The target was a bacterial glutathione peroxidase.

Target sequence: MNVYDFKVQTVKGEEKSLSDYRGQVLLIVNTATKCGLAPQFKELQRLHETYKDSGLTVLGFPCNQFQNQEPVKNADMEETCQINFGVTFPLLGKIDVNGPNADPLYKYLKKEASGMFGSGIKWNFTKFLVDAEGRVVKRYSPTTKPLKFEANIKKLLEKAKAPVH

Starting minibinder sequence: DLEDFSDLDVKTQKEIKKKVKEIIKNSEKIGKVIRQKFVDEDGEKKLLVVFKNKNGIFFPYSFPLDKDGKPKAVSPEELEKEFQ

Here is the predicted structure of the unmutated complex.
Amino acid sequence: MNVYDFKVQTVKGEEKSLSDYRGQVLLIVNTATKCGLAPQFKELQRLHETYKDSGLTVLGFPCNQFQNQEPVKNADMEETCQINFGVTFPLLGKIDVNGPNADPLYKYLKKEASGMFGSGIKWNFTKFLVDAEGRVVKRYSPTTKPLKFEANIKKLLEKAKAPVH
Amino acid sequence: DLEDFSDLDVKTQKEIKKKVKEIIKNSEKIGKVIRQKFVDEDGEKKLLVVFKNKNGIFFPYSFPLDKDGKPKAVSPEELEKEFQ
Repeated sequence: MNVYDFKVQTVKGEEKSLSDYRGQVLLIVNTATKCGLAPQFKELQRLHETYKDSGLTVLGFPCNQFQNQEPVKNADMEETCQINFGVTFPLLGKIDVNGPNADPLYKYLKKEASGMFGSGIKWNFTKFLVDAEGRVVKRYSPTTKPLKFEANIKKLLEKAKAPVH
Repeated sequence: DLEDFSDLDVKTQKEIKKKVKEIIKNSEKIGKVIRQKFVDEDGEKKLLVVFKNKNGIFFPYSFPLDKDGKPKAVSPEELEKEFQ
């Protein structure tokens, strides 16, 4: 089982298979526009712009579970994030990341990248890094700024381009 | 949240609790603490504290843990610099 076995909903309620991203490095982030960490959208956008033609896809999953900091409706999500933070990377439909109604993708991500303190998502802007084979390789806490792990992204992108021998 | 340390001896658990309470008390001088959670990110263990500043905005701050699992307190003045 890997990330490509999962399907998610777009902001329009349409089903999207993550297998559409096969062969790409994925950076998966639960987001909230009203969070004090919302400036991280700009660093995520910078990673998107720098590496989108090199095989990186950034996926934003809006989530309202942390003190109701994502009240924006799916219909307004892309415009709100573009206007306020310049976001052009994909934003998916709003989900739960914790609890019995957590999205199946997030149940999987949490299982694959657990630590000493359990698997739960602790706050907005938790990041999961997925290699080009669909394996979860890293989990970054909310307070880790996206550009701090740019070198890890570059390493995975270089590995994905290596000849198979 | 401190139940994550249930396998440590009771003395160490009490010391961790004491340090967490100190951090919360210092943080409350500059904002309302609404959540504290231990996090483990790629081998780095931290206490994540989320508080609401005086403008109503929620900010997390991470306190690194020492080898015994105790977070290091910082002064309210140092914390306030992060949220101005």

All structures and binding effects described here were predicted by computer, and none was measured.

## Step 1: I34K and I57L

Owing to I34K and I57L, the predicted complex weakened relative to the starting design. The replacements put a charge on the binder's first strand and reshaped a hydrophobic side chain on its third. Neither design could be placed reliably on the target, so contacts offered no explanation. Both replacements were dropped.

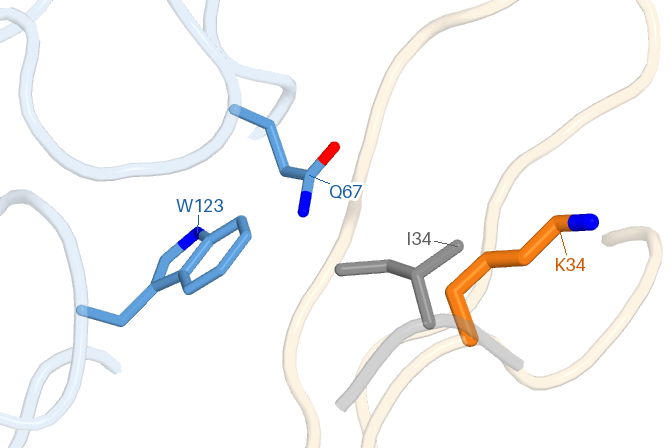
I34K with target Gln67 and Trp123, showing the old side chain in gray, the new one in orange and target residues in blue. Dashes in these pictures mark polar contacts in a single prediction; the text counts only contacts that most of the models share.

## Step 2: F38M

In this model, F38M appeared to leave the binder worse at binding the target. A flexible side chain replaced an aromatic ring on the first strand. The binding arrangement was uncertain with either residue, leaving the cause open, and Phe38 stayed.

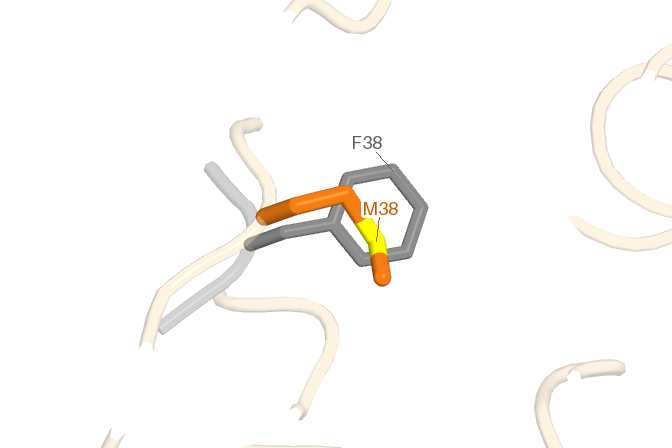
F38M, with the old binder laid onto the new pose and no target residue close enough to draw.

## Step 3: F5L and F58Q

In the F5L and F58Q variant, predicted binding was weaker than in the starting design. The binder gave up aromatic rings in a loop and on its third strand, and still had no well-defined position on the target. Neither replacement could be blamed separately, and both were discarded.

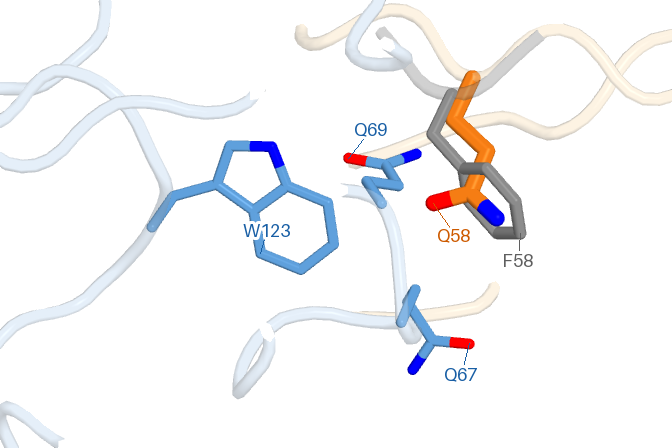
F58Q with target Gln67, Gln69 and Trp123.

## Step 4: F58V

The F58V variant's modelled grip on the target was looser than before. This time the third-strand ring alone was exchanged, for a small, branched hydrophobic side chain. That suggested its size or shape mattered, although there were no dependable contacts to compare. The starting design remained the best so far.

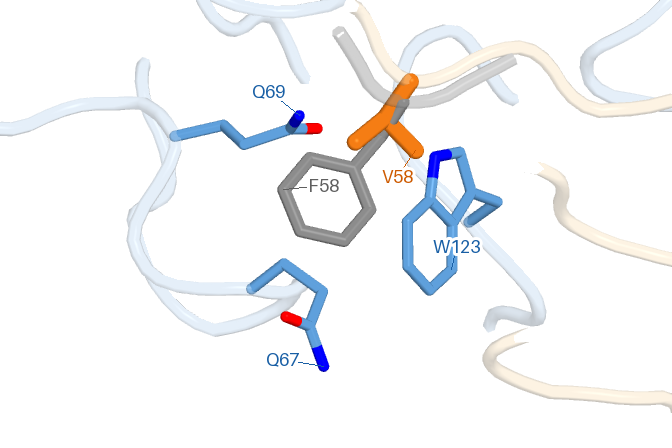
F58V with target Gln67, Gln69 and Trp123.

## Step 5: K37E

For K37E, predicted affinity showed an improvement over the starting design. The binder now took up a well-defined position, with Glu37 on its first strand forming a salt bridge to target Lys122. Reversing the charge plausibly turned repulsion between two lysines into attraction. K37E was carried forward.

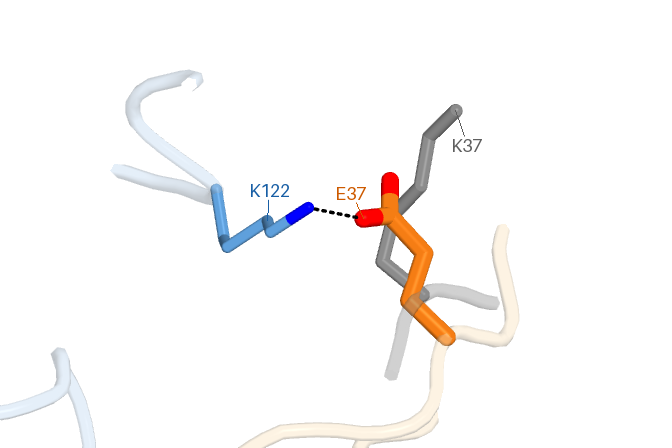
K37E with target Lys122.

## Step 6: V39E and F58P

Against the target, V39E with F58P made for a far worse predicted binder. Val39, on the first strand, had rested against target Lys122. Binder Phe58 had lain against target Gln67, Gln69 and Trp123, its backbone hydrogen-bonded to that of target Gly36. The variant could no longer be placed reliably.

Proline lacks both an aromatic ring and a backbone NH, and tends to disrupt strands, but its effect could not be separated from that of V39E. Neither was kept.

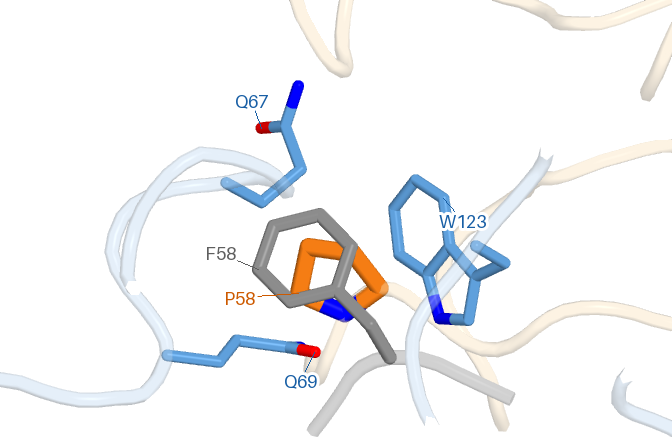
F58P with target Gln67, Gln69 and Trp123.

## Step 7: V39Y

Owing to V39Y, the modelled complex strengthened. Where the binder's valine had touched target Lys122, the larger tyrosine lay against target Ser141. Nearby, binder Glu41 traded its packing against Ser141 for a hydrogen bond to target Thr144. The benefit may have come from the ring's longer reach, the new hydrogen bond or both. V39Y joined K37E in the best design so far.

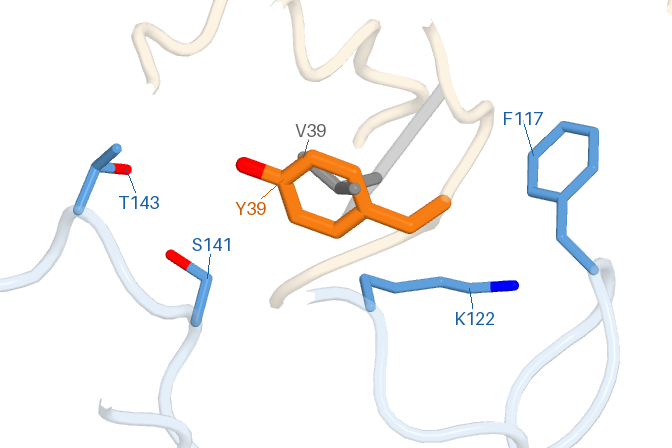
V39Y with target Phe117, Lys122, Ser141 and Thr143.

## Step 8: D42Y and V50M

In this model, D42Y and V50M appeared to leave the binder much worse at binding. Its loop residue Asp42 had formed a salt bridge with target Lys138, and its second-strand Val50 had sat against target Trp123. Afterwards, no reliable binding arrangement remained. Losing the charge pair or crowding the tryptophan could each have contributed. Both replacements were dropped.

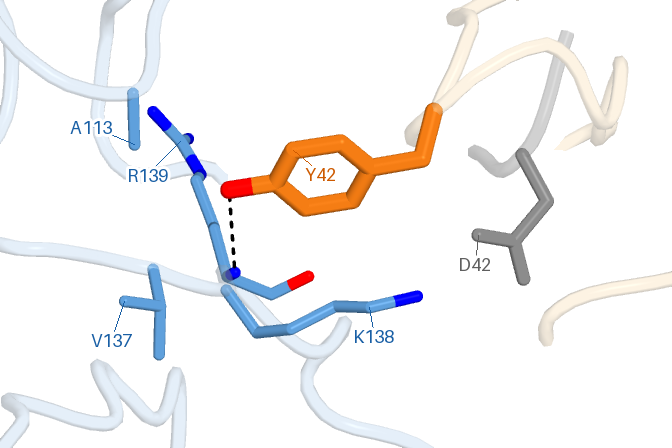
D42Y with target Ala113, Val137, Lys138 and Arg139.

## Step 9: I34P and Y39E

In the I34P and Y39E variant, computed binding was weaker than in the best design so far. Binder Ile34 had touched target Gln67 and Trp123, whereas proline made no lasting contact. Binder Glu39 only grazed target Met116 and Phe117, giving up the tyrosine's contact with Ser141.

The binder also shifted, gaining some contacts but losing others, including that of its Arg35 with target Trp123. Proline may have distorted the first strand, though it was not tested alone. The pair was discarded.

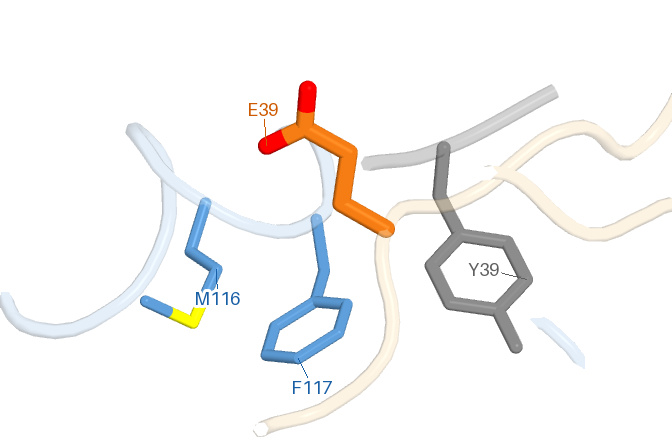
Y39E with target Met116 and Phe117, the old binder laid onto the new pose.

## Step 10: E22D and Q36M

The E22D and Q36M variant's predicted grip was far tighter than before. Neither binder position, 22 in the first helix or 36 on the first strand, touched the target consistently before or after.

The contacts changed elsewhere. Binder Leu2 gained a backbone-to-backbone hydrogen bond with target Met116 and settled against target Phe117, while binder Asp4 formed a salt bridge with target Lys122. Binder Asp4, Phe5 and Asp40 all left Phe117. Leucine plausibly suited that ring better than the aspartates had, but the contacts did not reveal how either replacement caused the rearrangement. Both were carried forward.

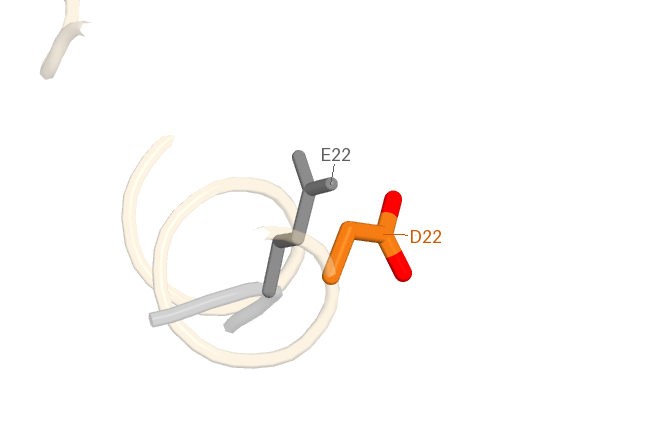
E22D, with the old binder laid onto the new pose and no target residue near enough to show.

## Step 11: K45S

For K45S, predicted affinity declined from the best design so far. Lys45, on the binder's second strand, had lain against target Met116 and Phe117, while serine reached only Phe117. The contacts newly made by binder Leu2 and Asp4 also disappeared. Lysine's long hydrocarbon stem probably helped cover this hydrophobic target loop, and it was retained.

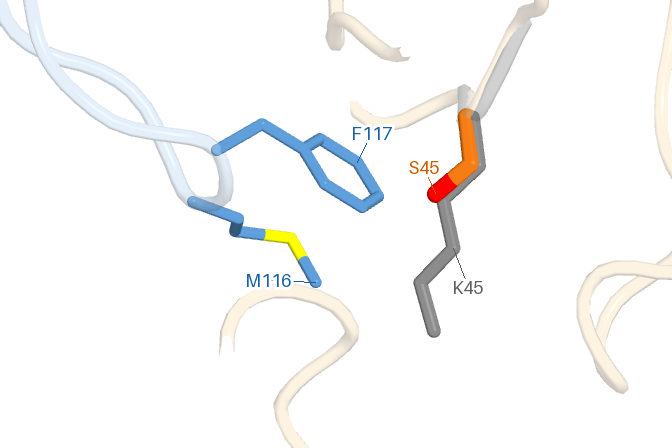
K45S with target Met116 and Phe117.

## Step 12: D40M and S62V

Against the target, D40M with S62V made for a much poorer binder in the predictions. First-strand Asp40 had nestled against target Gly115 and Met116, hydrogen-bonding to the latter's backbone, whereas methionine held no stable contact. Binder Leu2 and Phe38 lost backbone hydrogen bonds too.

On the binder's third strand, residue 62 touched target Thr143 as either serine or valine. This hinted at D40M as the cause without isolating it. Neither replacement was kept.

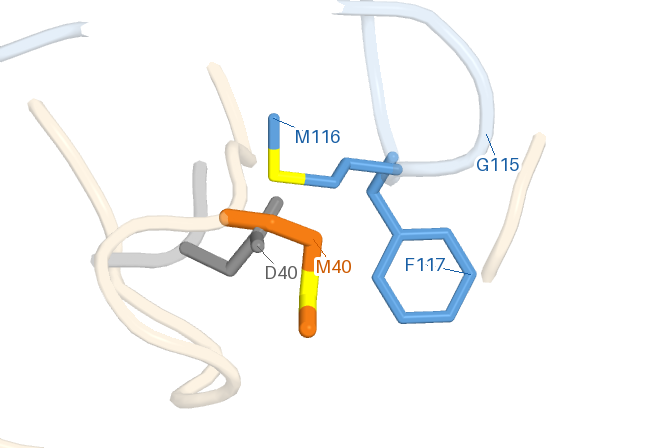
D40M with target Gly115, Met116 and Phe117.

## Step 13: D42W

Owing to D42W, the computed complex weakened. The tryptophan in the binder's loop leaned against target Lys138 and Tyr140 but could not reproduce the aspartate's salt bridge to Lys138. The added surface apparently did not make up for the charge pair, so Asp42 stayed.

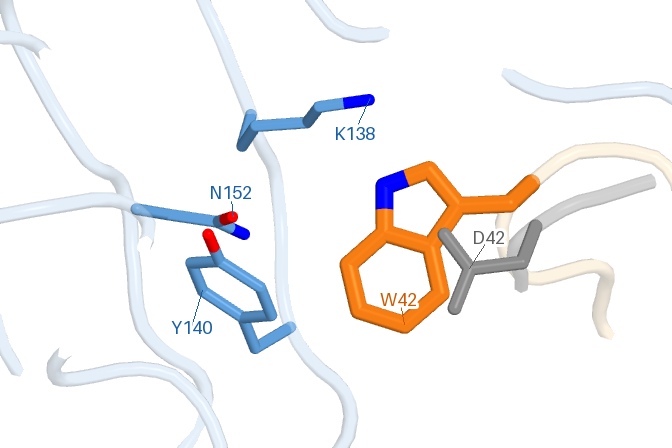
D42W with target Lys138, Tyr140 and Asn152.

## Step 14: E41W and F58S

In this model, E41W and F58S appeared to leave the binder far less able to bind. First-strand Glu41 had hydrogen-bonded to target Ser141 and Thr144, while tryptophan lay against target Lys122 and Arg139 instead. Binder Ser58 kept the backbone bond to target Gly36 and hydrogen-bonded to target Gln69, but lost the ring's packing.

Binder Leu2 and Asp4 also lost contacts, and new hydrogen bonds from its Tyr39 and Asp42 evidently did not compensate. Either replacement could have been costly, and both were dropped.

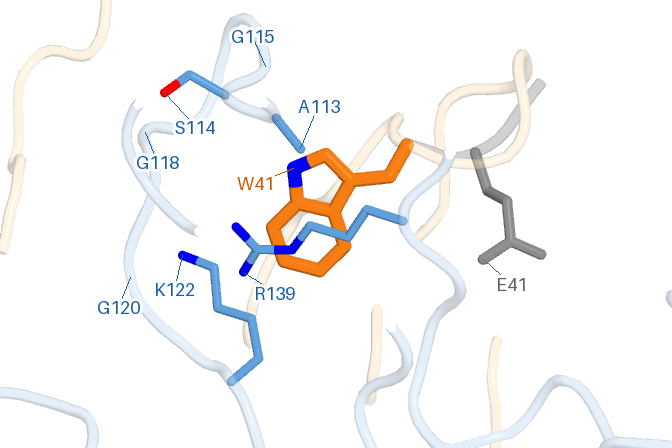
E41W with nearby target residues, including Lys122 and Arg139.

## Step 15: F58W

In the F58W variant, predicted binding was far weaker than in the best design so far. Like phenylalanine, tryptophan made the backbone bond to target Gly36 and touched target Gln67, Gln69 and Trp123. Elsewhere, binder Phe38 lost its backbone hydrogen bond to target Lys122, and binder Asp40 gained contact with target Phe117. The bulkier ring may have nudged the binder, but these modest changes did not fully explain so large a decline. Phe58 stayed.

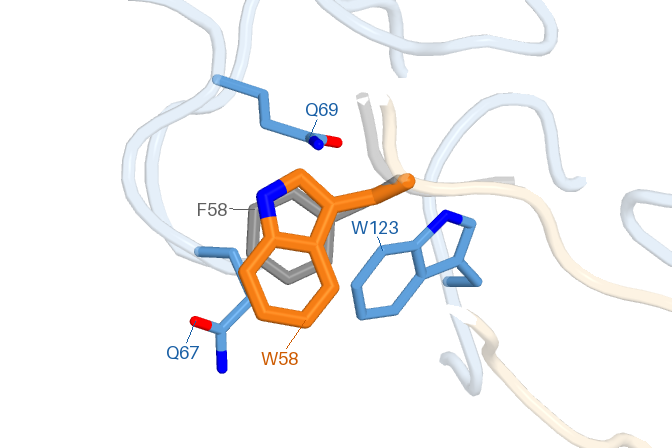
F58W with target Gln67, Gln69 and Trp123.

## The final design and what the target favored

The best design overall carried E22D, Q36M, K37E and V39Y. It had a confidently modelled interface and was predicted to bind far better than the starting design.

Final sequence: DLEDFSDLDVKTQKEIKKKVKDIIKNSEKIGKVIRMEFYDEDGEKKLLVVFKNKNGIFFPYSFPLDKDGKPKAVSPEELEKEFQ

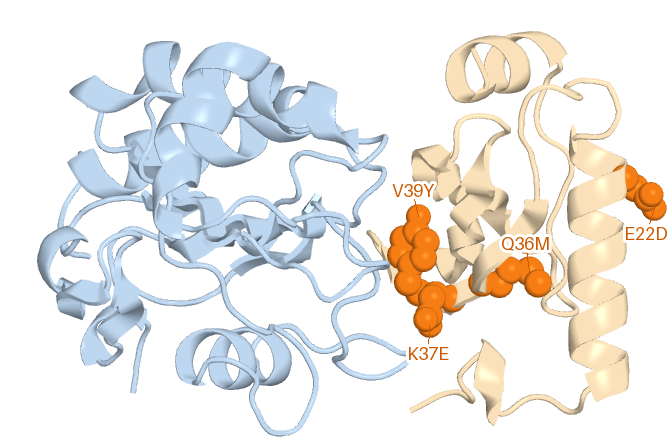
The final complex, with the target in pale blue, the binder in pale orange and side chains that differ from the start as orange spheres.

The predictions favored acidic binder residues facing the target's lysines: Glu37 and Asp4 at Lys122, and Asp42 at Lys138. They also appeared to favor hydrogen-bond acceptors at binder positions 40 and 41, facing target Met116, Ser141 and Thr144, although those positions were changed only in paired replacements.

For packing, the favored binder had Phe58 and Val50 against target Trp123, Tyr39 against target Ser141, and Leu2, Phe38 and the long Lys45 around target Phe117. Asp22 and Met36 helped as a pair without steady contacts of their own.

The predictions argued against shortening binder Lys45 or trading Asp42 for an aromatic residue, and both variants with a new strand proline fared worse, each also carrying Glu39. Every variant that replaced binder Phe58, whether with a smaller or a larger side chain, was predicted to bind less well.